# Editing a minibinder against an actinomycete monooxygenase

How can a small protein grip a surface that mixes opposite charges with exposed hydrocarbon? This site, on an antibiotic biosynthesis monooxygenase from Actinomycetes, sets arginines and acidic residues around a phenylalanine and a valine, with a proline-bearing loop nearby. A partner must cover the nonpolar parts while compensating any charges it takes out of water.

Target sequence: MRPRSRTLRGRPARAGSWPPGPGASQPPCEAARMVLEVALIDVLPGHEDAFAAAYAAAHPVIAGTPGCRSVRMTRGVESPSRFVLLVEWDSVEAHDRNFRASDRFVRWRELISPHFAKPPLVEHFTDVPSGHSG

Starting binder, a helical minibinder of 78 residues: VSEEAYDEFDRVVEIVKRDGLEAAEPLLEQFRNNRLLIGYLMAAARYYKRKEKDPEKIRFYEELLRELERIEEELERQ

This is the structural model for those sequences.
């Protein structure tokens, strides 16, 4: 079986807006080595819309970070004051070095942390293989 | 790294901004061996220094950065 399009994805837009050339594709990324950050964020009751607005303002800060492949913020259906942020990183080291130890994280926290009911629970996960061996 | 530590760290930055480095020394001692938090503290000091207009408070951030650089160098030798 052949891999589907190996068109390298999960690419945050880079500053400088230089589009890649047609032949600039990379070998397939070892996607199994990327990590998923899961941040469970409990928001103060009544702050949910303000938090969502703050996230919209903060999104470019995290999404533009080197090593960030994708960002999604989700809101609880059963618990509407609970949010889960899902971020794909090249590695835990990229998350730490390029975001958490940078002024991007300072700005991120400045924008969204006023809405936290308590400190977020943040962990990283890797894929559990589906049984497809390479 | 506990996310609670980042909340304590926001207090460190505020203390340095208001009262200078000596007032923050007890909290800095707690974090001295935590590479990620030291990196965050350096980033936060640079961030708030850029926004600061009071020359005396700018000097406090500069002193904090010098101390953090020394701590980072010690960590790199380990």
């Amino acid at each position: 079986m052949r891999p589907r399009s190996r068109t390298l994805r999960g690419r945050p837009a880079r500053a400088g807006s230089w589009p890649p050339g047609p032949g600039a594709s990379q070998p397939p990324c070892e996607a199994a080595r990327m990590v998923l950050e899961v941040a469970l964020i409990d928001v103060l009751p009544g702050h949910e819309d303000a938090f969502a607005a703050a996230y919209a303002a903060a999104h470019p800060v995290i999404a533009g970070t080197p090593g960030c492949r994708s960002v999604r913020m989700t809101r609880g259906v059963e618990s509407p004051s609970r949010f889960v942020l899902l971020v794909e990183w090249d590695s835990v080291e990229a998350h730490d070095r390029n975001f958490r130890a940078s002024d991007r994280f300072v700005r991120w926290r400045e924008l969204i942390s006023p809405h936290f009911a308590k400190p977020p629970l943040v962990e990283h996960f890797t894929d559990v293989p589906s049984g497809h061996s390479g | 790294v506990s996310e609670e530590a980042y909340d304590e760290f926001d207090r460190v930055v505020e203390i340095v901004k208001r009262d200078g480095l000596e007032a923050a020394e007890p909290l800095l001692e707690q974090f001295r061996n935590n590479r990620l938090l030291i990196g965050y503290l350096m980033a936060a000091a640079r961030y708030y220094k850029r926004k600061e207009k009071d020359p005396e408070k700018i000097r406090f951030y500069e002193e904090l950065l010098r101390e953090l650089e020394r701590i980072e160098e010690e960590l790199e030798r380990q």

All structures here are computed, and each outcome comes from a predicted interface rather than a measured affinity. Each candidate is made from the running best and compared with it. Edits are always in the binder, and residues numbered 96 or higher belong to the target.

## 1. Y48M+R50H

Problem: Suppose Y48M+R50H is present. Is the design predicted to become a poorer binder?

Solution: Yes, a much poorer one, and the starting design remains the running best. In binder helix 3, Y48 rests against target V106 and R50 forms a salt bridge with D103. The candidate has no reliable modelled placement. Methionine lacks the broad ring, and histidine is shorter than arginine and mostly uncharged, so either could be responsible.

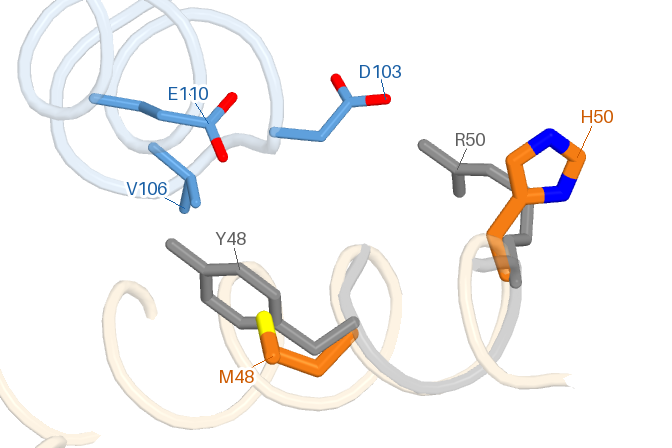
Y48M+R50H near target D103, V106 and E110, with old side chains gray, new ones orange and target residues blue. Dashes in these pictures mark polar contacts in a single prediction; the description keeps to bonds found in a majority of the models.

## 2. A43V

Problem: Is A43V expected to be affinity-enhancing or affinity-reducing?

Solution: Reducing, so it is dropped. A43, in helix 3, lies against target S102. Valine keeps that contact and reaches D103, but binder L36 loses touch with R100. The branched side chain may be too bulky for this close approach, and it offers nothing polar to the aspartate.

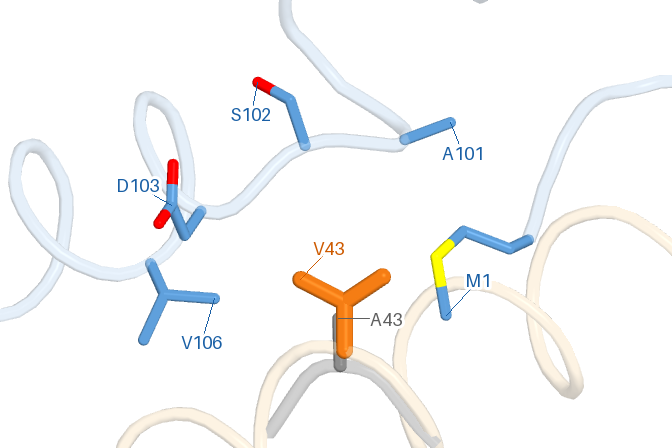
A43V near target S102 and D103, with the old binder laid onto the new pose.

## 3. Y47E

Problem: If the running best acquires Y47E, which way does predicted binding move?

Solution: Downward, and the edit is not kept. Y47, in helix 3, spreads over target V106, R107 and E110 and hydrogen-bonds to E110. Glutamate gives this up and brings a negative charge close to D103, while the R50 salt bridge to D103 disappears. Lost packing and charge repulsion probably both contribute.

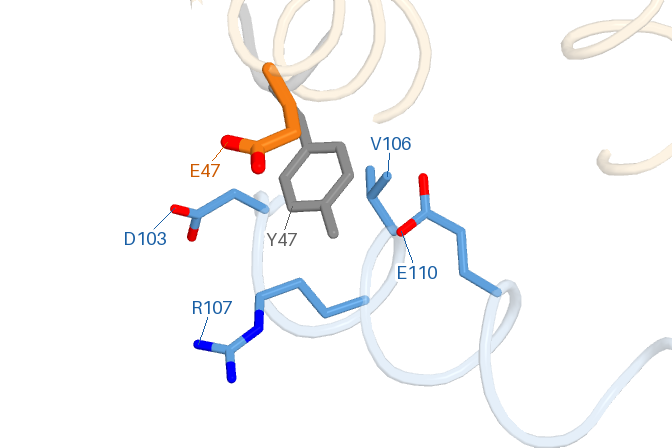
Y47E beside target D103, V106, R107 and E110.

## 4. A44I

Problem: Statement: A44I is predicted to impair recognition of the target. True?

Solution: True, and severely, so alanine stays. A44 in helix 3 sits against target V106. Isoleucine, although larger, only grazes that valine, and binder Y6 loses its packing with R109. This suggests a snug spot where extra hydrocarbon disturbs the fit.

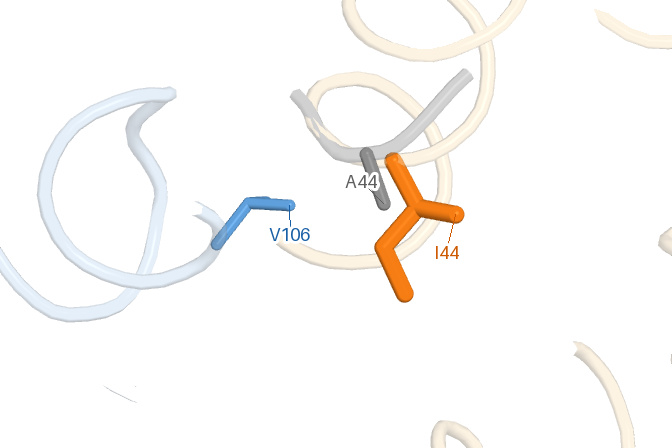
A44I next to target V106.

## 5. D7N+Y48I

Problem: Categorise D7N+Y48I by its predicted effect: affinity-enhancing, affinity-reducing or affinity-neutral.

Solution: Strongly affinity-reducing, and the pair is discarded. D7 in helix 1 pairs with target R109, and Y48 leans on V106. Asparagine removes the charge behind that salt bridge, while isoleucine replaces a flat ring with a shorter, branched group. No dependable complex emerges, and the two effects cannot be separated.

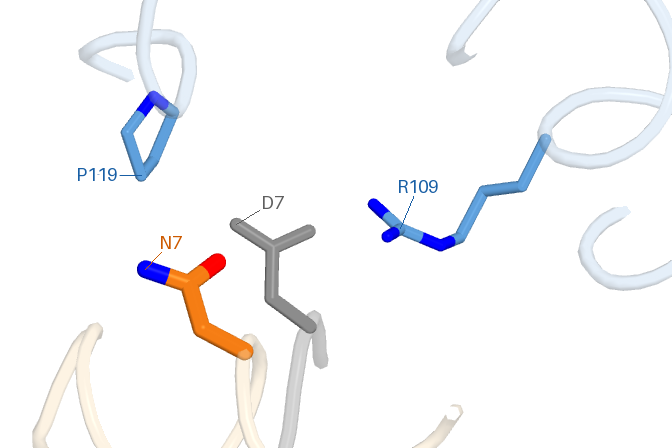
D7N near target R109 and P119, with the candidate laid onto the earlier design's pose.

## 6. G39A+F60H

Problem: Suppose G39A+F60H is present. Is the design predicted to become a poorer binder?

Solution: No, a better one, and it becomes the running best. G39 in helix 3 scarcely reaches target A101, whereas alanine settles against it. The added methyl plausibly fills a small gap, and alanine also favors a helix more than glycine does. Position 60, in helix 4, has no lasting target contact as either residue. G39A offers the more visible explanation, but neither edit is tested alone.

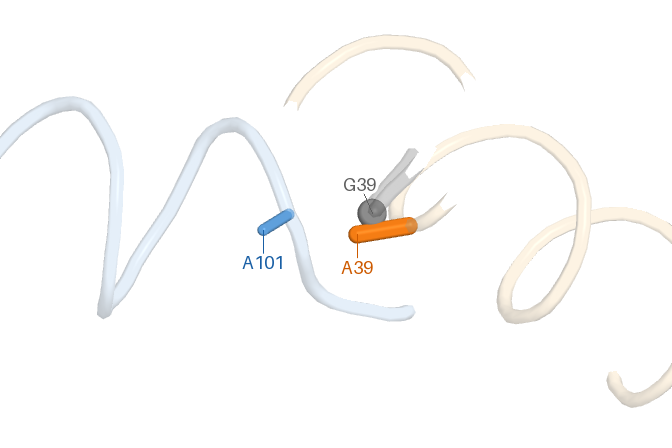
G39A next to target A101.

## 7. L36N+Y48P

Problem: Is L36N+Y48P expected to be affinity-enhancing or affinity-reducing?

Solution: Sharply reducing, so neither edit is kept. Within helix 3, L36 touches target D96 and A101, and Y48 touches V106. The candidate cannot be placed with confidence. Asparagine gives up nonpolar surface, and proline, lacking a backbone NH, may break the helix. Every replacement of Y48 so far accompanies an uncertain pose, though always with a second edit.

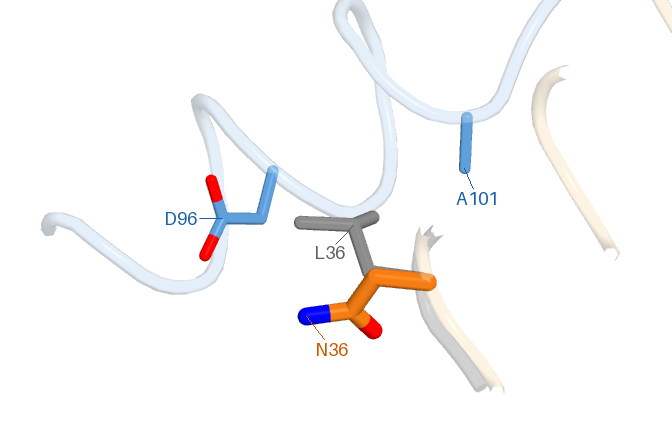
L36N near target D96 and A101, with the candidate laid onto the earlier design's pose.

## 8. E3D+Y40F

Problem: If the running best acquires E3D+Y40F, which way does predicted binding move?

Solution: Far downward, and the running best stands. E3 in helix 1 forms a salt bridge with target R100 and lies along P120 and V122. Y40 in helix 3 nestles against F105, V106 and R109. These edits remove only a methylene and a hydroxyl, yet no trustworthy pose results. The reach of the acid, the polar tip of the ring, or both may matter.

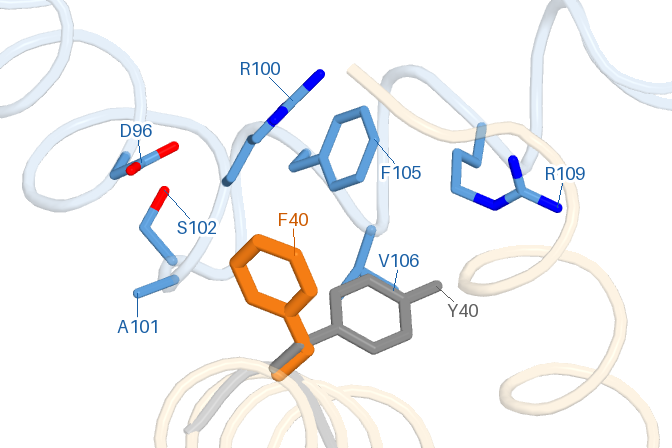
Y40F near target F105, V106 and R109, with the candidate laid onto the earlier design's pose.

## 9. L36I+Y47E

Problem: Statement: L36I+Y47E is predicted to impair recognition of the target. True?

Solution: True, by a wide margin, and the pair is dropped. Isoleucine at 36 keeps target D96 but loses A101. Y47, which in the running best also touches D103, gives way to a glutamate with no persistent target contact. The R50 salt bridge to D103 vanishes again, and a new hydrogen bond from Y40 to R109 does not compensate. Y47E is unfavorable alone in candidate 3, but on a different background, so the share due to L36I is unclear.

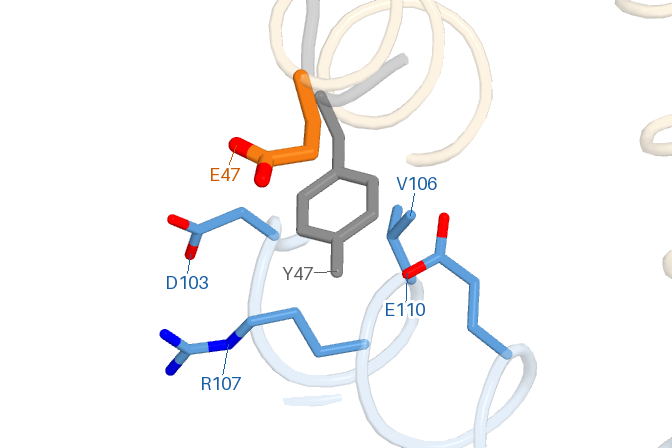
Y47E with target D103, V106, R107 and E110.

## 10. A43D+Y47Q

Problem: Categorise A43D+Y47Q by its predicted effect: affinity-enhancing, affinity-reducing or affinity-neutral.

Solution: Heavily affinity-reducing, and neither edit carries forward. A43 fits against target S102 while Y47 spans the surface from D103 to E110, but the candidate finds no convincing position. Aspartate would bring bulk and negative charge near D103, at a spot where valine is already disfavored. Glutamine also removes the aromatic ring, so the cause may be shared.

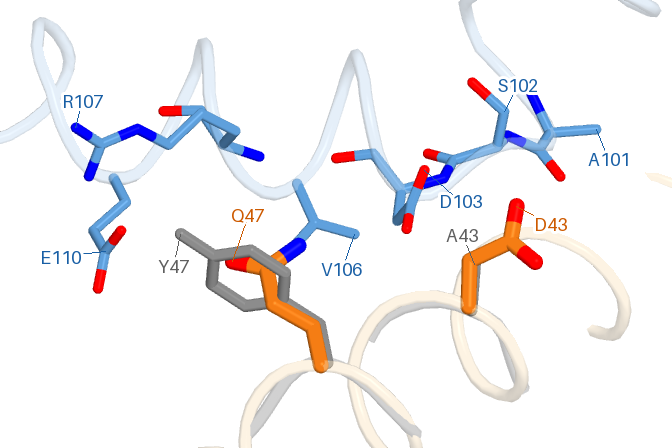
A43D+Y47Q near target S102, D103, V106 and E110, with the candidate laid onto the earlier design's pose.

## 11. E4W+R50I

Problem: Suppose E4W+R50I is present. Is the design predicted to become a poorer binder?

Solution: Yes, far poorer, so the running best is unchanged. E4 in helix 1 touches target P119, and R50 pairs with D103. Neither replacement holds a contact, and the binder shifts: E3 leaves P120, and Y6 trades packing with R109 for R100. Tryptophan can stack on proline, but does not here, and isoleucine cannot form a salt bridge. Either edit could drive the movement.

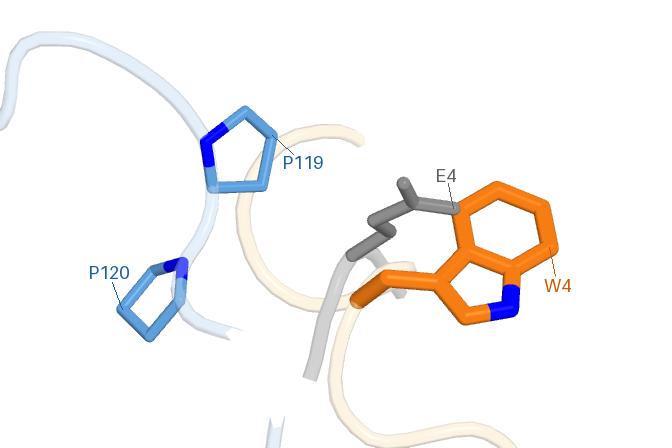
E4W near target P119 and P120, with the old binder laid onto the new pose.

## 12. Y40F+A44S

Problem: Is Y40F+A44S expected to be affinity-enhancing or affinity-reducing?

Solution: Greatly reducing, and both edits are set aside. Phenylalanine at 40 still meets target F105 and V106 but loses R109, suggesting that the tyrosine hydroxyl helps engage the arginine. Serine at 44 only brushes V106, and binder L36 parts from A101. Since isoleucine also fits poorly at 44, a small nonpolar group seems best there, although this pair does not isolate the serine.

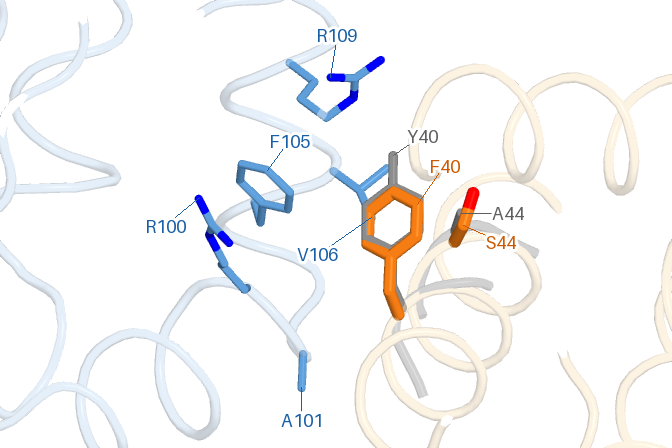
Y40F+A44S near target F105, V106 and R109.

## 13. E3R+Y47H

Problem: If the running best acquires E3R+Y47H, which way does predicted binding move?

Solution: Steeply downward, and the pair is not adopted. Arginine at 3 gives up target R100, P120 and V122, instead touching L121 and forming a salt bridge with E123. Histidine at 47 stays against V106 and R107 and hydrogen-bonds to D103 and E110, while binder D7 gains contact with P119. These plausible contacts do not readily explain so large a drop. Losing the pairing with R100 is one possibility, but the smaller ring may also cost something.

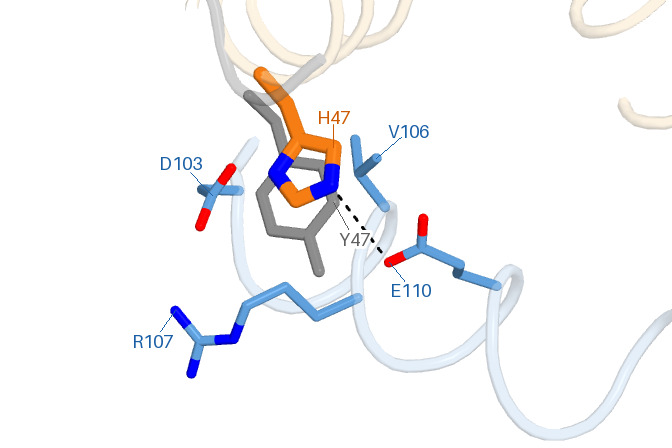
Y47H among target D103, V106, R107 and E110.

## 14. E3L+K51E

Problem: Statement: E3L+K51E is predicted to impair recognition of the target. True?

Solution: True, and substantially, so neither edit stays. Leucine at 3 retains target V122 but loses P120 and the salt bridge to R100. K51, in helix 3, pairs with E110 despite lying near the like-charged R107. Glutamate there holds on to neither. Losing salt bridges on both helices probably outweighs any relief from repulsion.

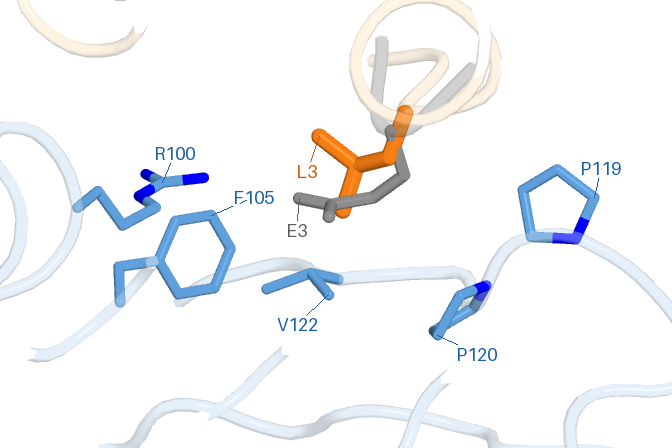
E3L near target R100, P120 and V122.

## 15. E3S+Y40E

Problem: Categorise E3S+Y40E by its predicted effect: affinity-enhancing, affinity-reducing or affinity-neutral.

Solution: Strongly affinity-reducing, and the running best holds. The modelled placement is too uncertain to read new contacts from. Serine lacks the charge and length with which E3 engages target R100, P120 and V122. Glutamate at 40 could in principle attract R109, but it takes the ring away from nonpolar F105 and V106. Either loss might suffice.

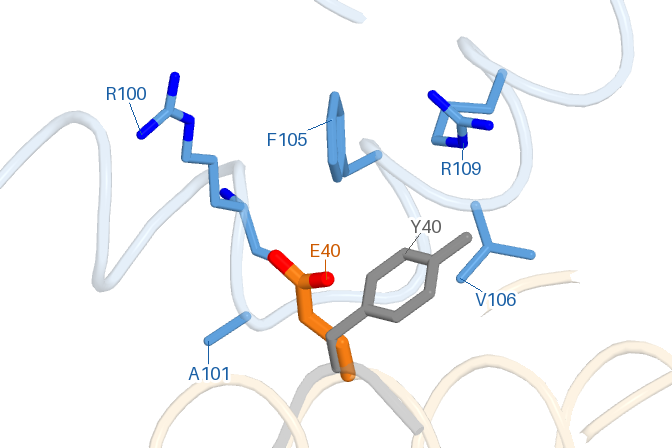
Y40E near target F105, V106 and R109, with the candidate laid onto the earlier design's pose.

## 16. Y47Q

Problem: Suppose Y47Q is present. Is the design predicted to become a poorer binder?

Solution: Yes, much poorer, and tyrosine stays. Glutamine preserves the hydrogen bond to target E110 and the contact with V106, but no longer lies against D103 or R107. Binder Y40 gains a hydrogen bond to R109, without rescuing the design. This single edit shows that keeping the bond to E110 is not enough, and the ring's broad coverage probably matters.

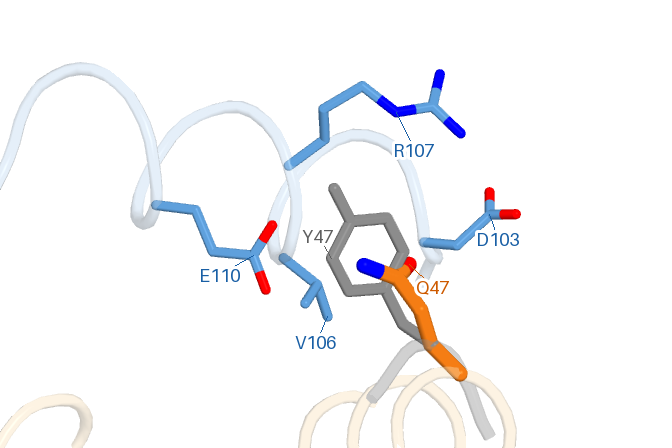
Y47Q beside target D103, V106, R107 and E110.

## 17. F9A

Problem: Is F9A expected to be affinity-enhancing or affinity-reducing?

Solution: Enhancing, and the candidate becomes the running best. Position 9, in helix 1, has no sustained target contact as phenylalanine or as alanine, so direct contacts do not explain the gain. Removing the ring may let the binder's helices settle differently, but that is conjecture.

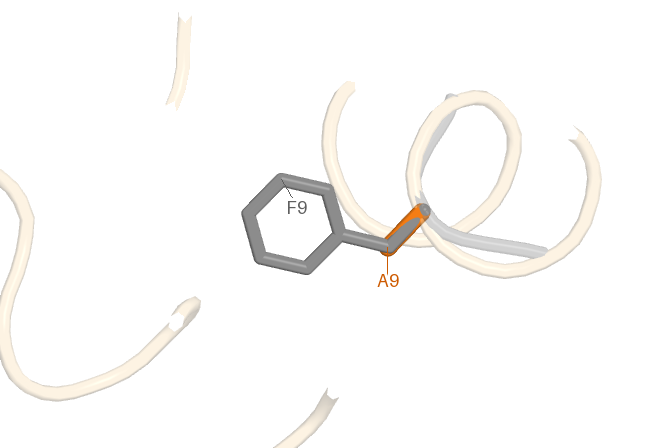
F9A, with no target residue close enough to be drawn.

## 18. A39K+K51F

Problem: If the running best acquires A39K+K51F, which way does predicted binding move?

Solution: A long way downward, and the pair is rejected. A39 fits against target A101, but lysine there only skims V106. Phenylalanine at 51 loses the salt bridge to E110 and finds no stable substitute. The binder changes position, and R50 separates from D103. Crowding at 39 and the missing charge at 51 are both plausible causes.

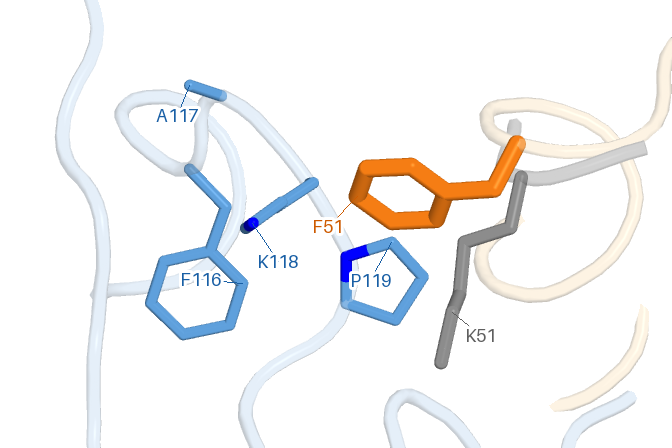
K51F near target F116, A117, K118 and P119, with the old binder laid onto the new pose.

## 19. L36E+Y47F

Problem: Statement: L36E+Y47F is predicted to impair recognition of the target. True?

Solution: True, so neither edit is kept. L36 now lies against target D96, R100 and A101. Glutamate replaces that packing with a negative charge near D96, and binder A39 loses A101. Phenylalanine at 47 still covers D103, V106 and R107, but loses E110 and the hydrogen bond to it. The drop is milder than with Y47Q, which fits a role for the ring, although the backgrounds differ and L36E clouds the comparison.

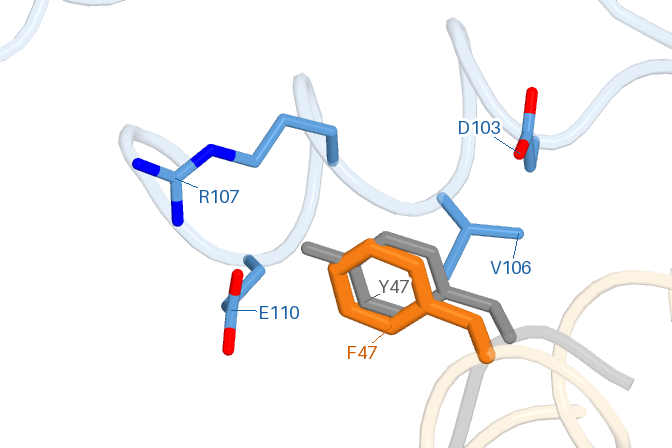
Y47F against target D103, V106, R107 and E110.

## What this target wants from a binder

The best design overall is candidate 17, carrying F9A+G39A+F60H. Its modelled interface is confident, and it is predicted to bind far better than the starting design.

Final sequence: VSEEAYDEADRVVEIVKRDGLEAAEPLLEQFRNNRLLIAYLMAAARYYKRKEKDPEKIRHYEELLRELERIEEELERQ

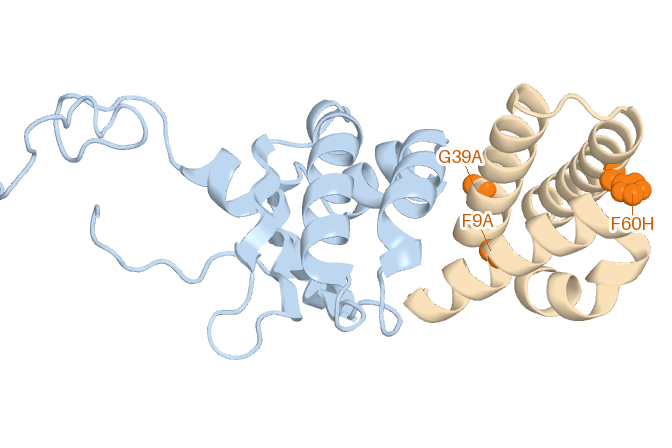
The whole final complex, with the target pale blue, the binder pale orange and side chains that differ from the start as orange spheres.

The predictions favor a helix 3 that mixes large rings with very small side chains. Binder Y40 covers target F105, V106 and R109, Y48 rests on V106, and Y47 stretches from D103 across V106 and R107 to hydrogen-bond with E110. Alanines at 39, 43 and 44 fit closely against A101, S102 and V106, and L36 supplies nonpolar packing against D96, R100 and A101. Single edits give the firmest support for Y47, A43 and A44.

Around this core, the predictions favor matched charges. Helix 1 presents acids, with E3 pairing with target R100 while lying along P119, P120 and V122, and with D7 and D10 pairing with R109. Beside them, E4 touches P119 and Y6 meets F105 and R109. Helix 3 presents bases, R50 for D103 and K51 for E110. These preferences are less certain, since they rest on paired edits or, for Y6 and D10, on modelled contacts alone.

The predictions argue against enlarging the interface alanines, stripping the tyrosines of their rings or hydroxyls, removing salt-bridging charges, placing acids near target D96 or D103, and putting proline in helix 3. They also favor looking beyond the contact surface, where alanine at binder position 9 improves predicted binding without any steady contact of its own.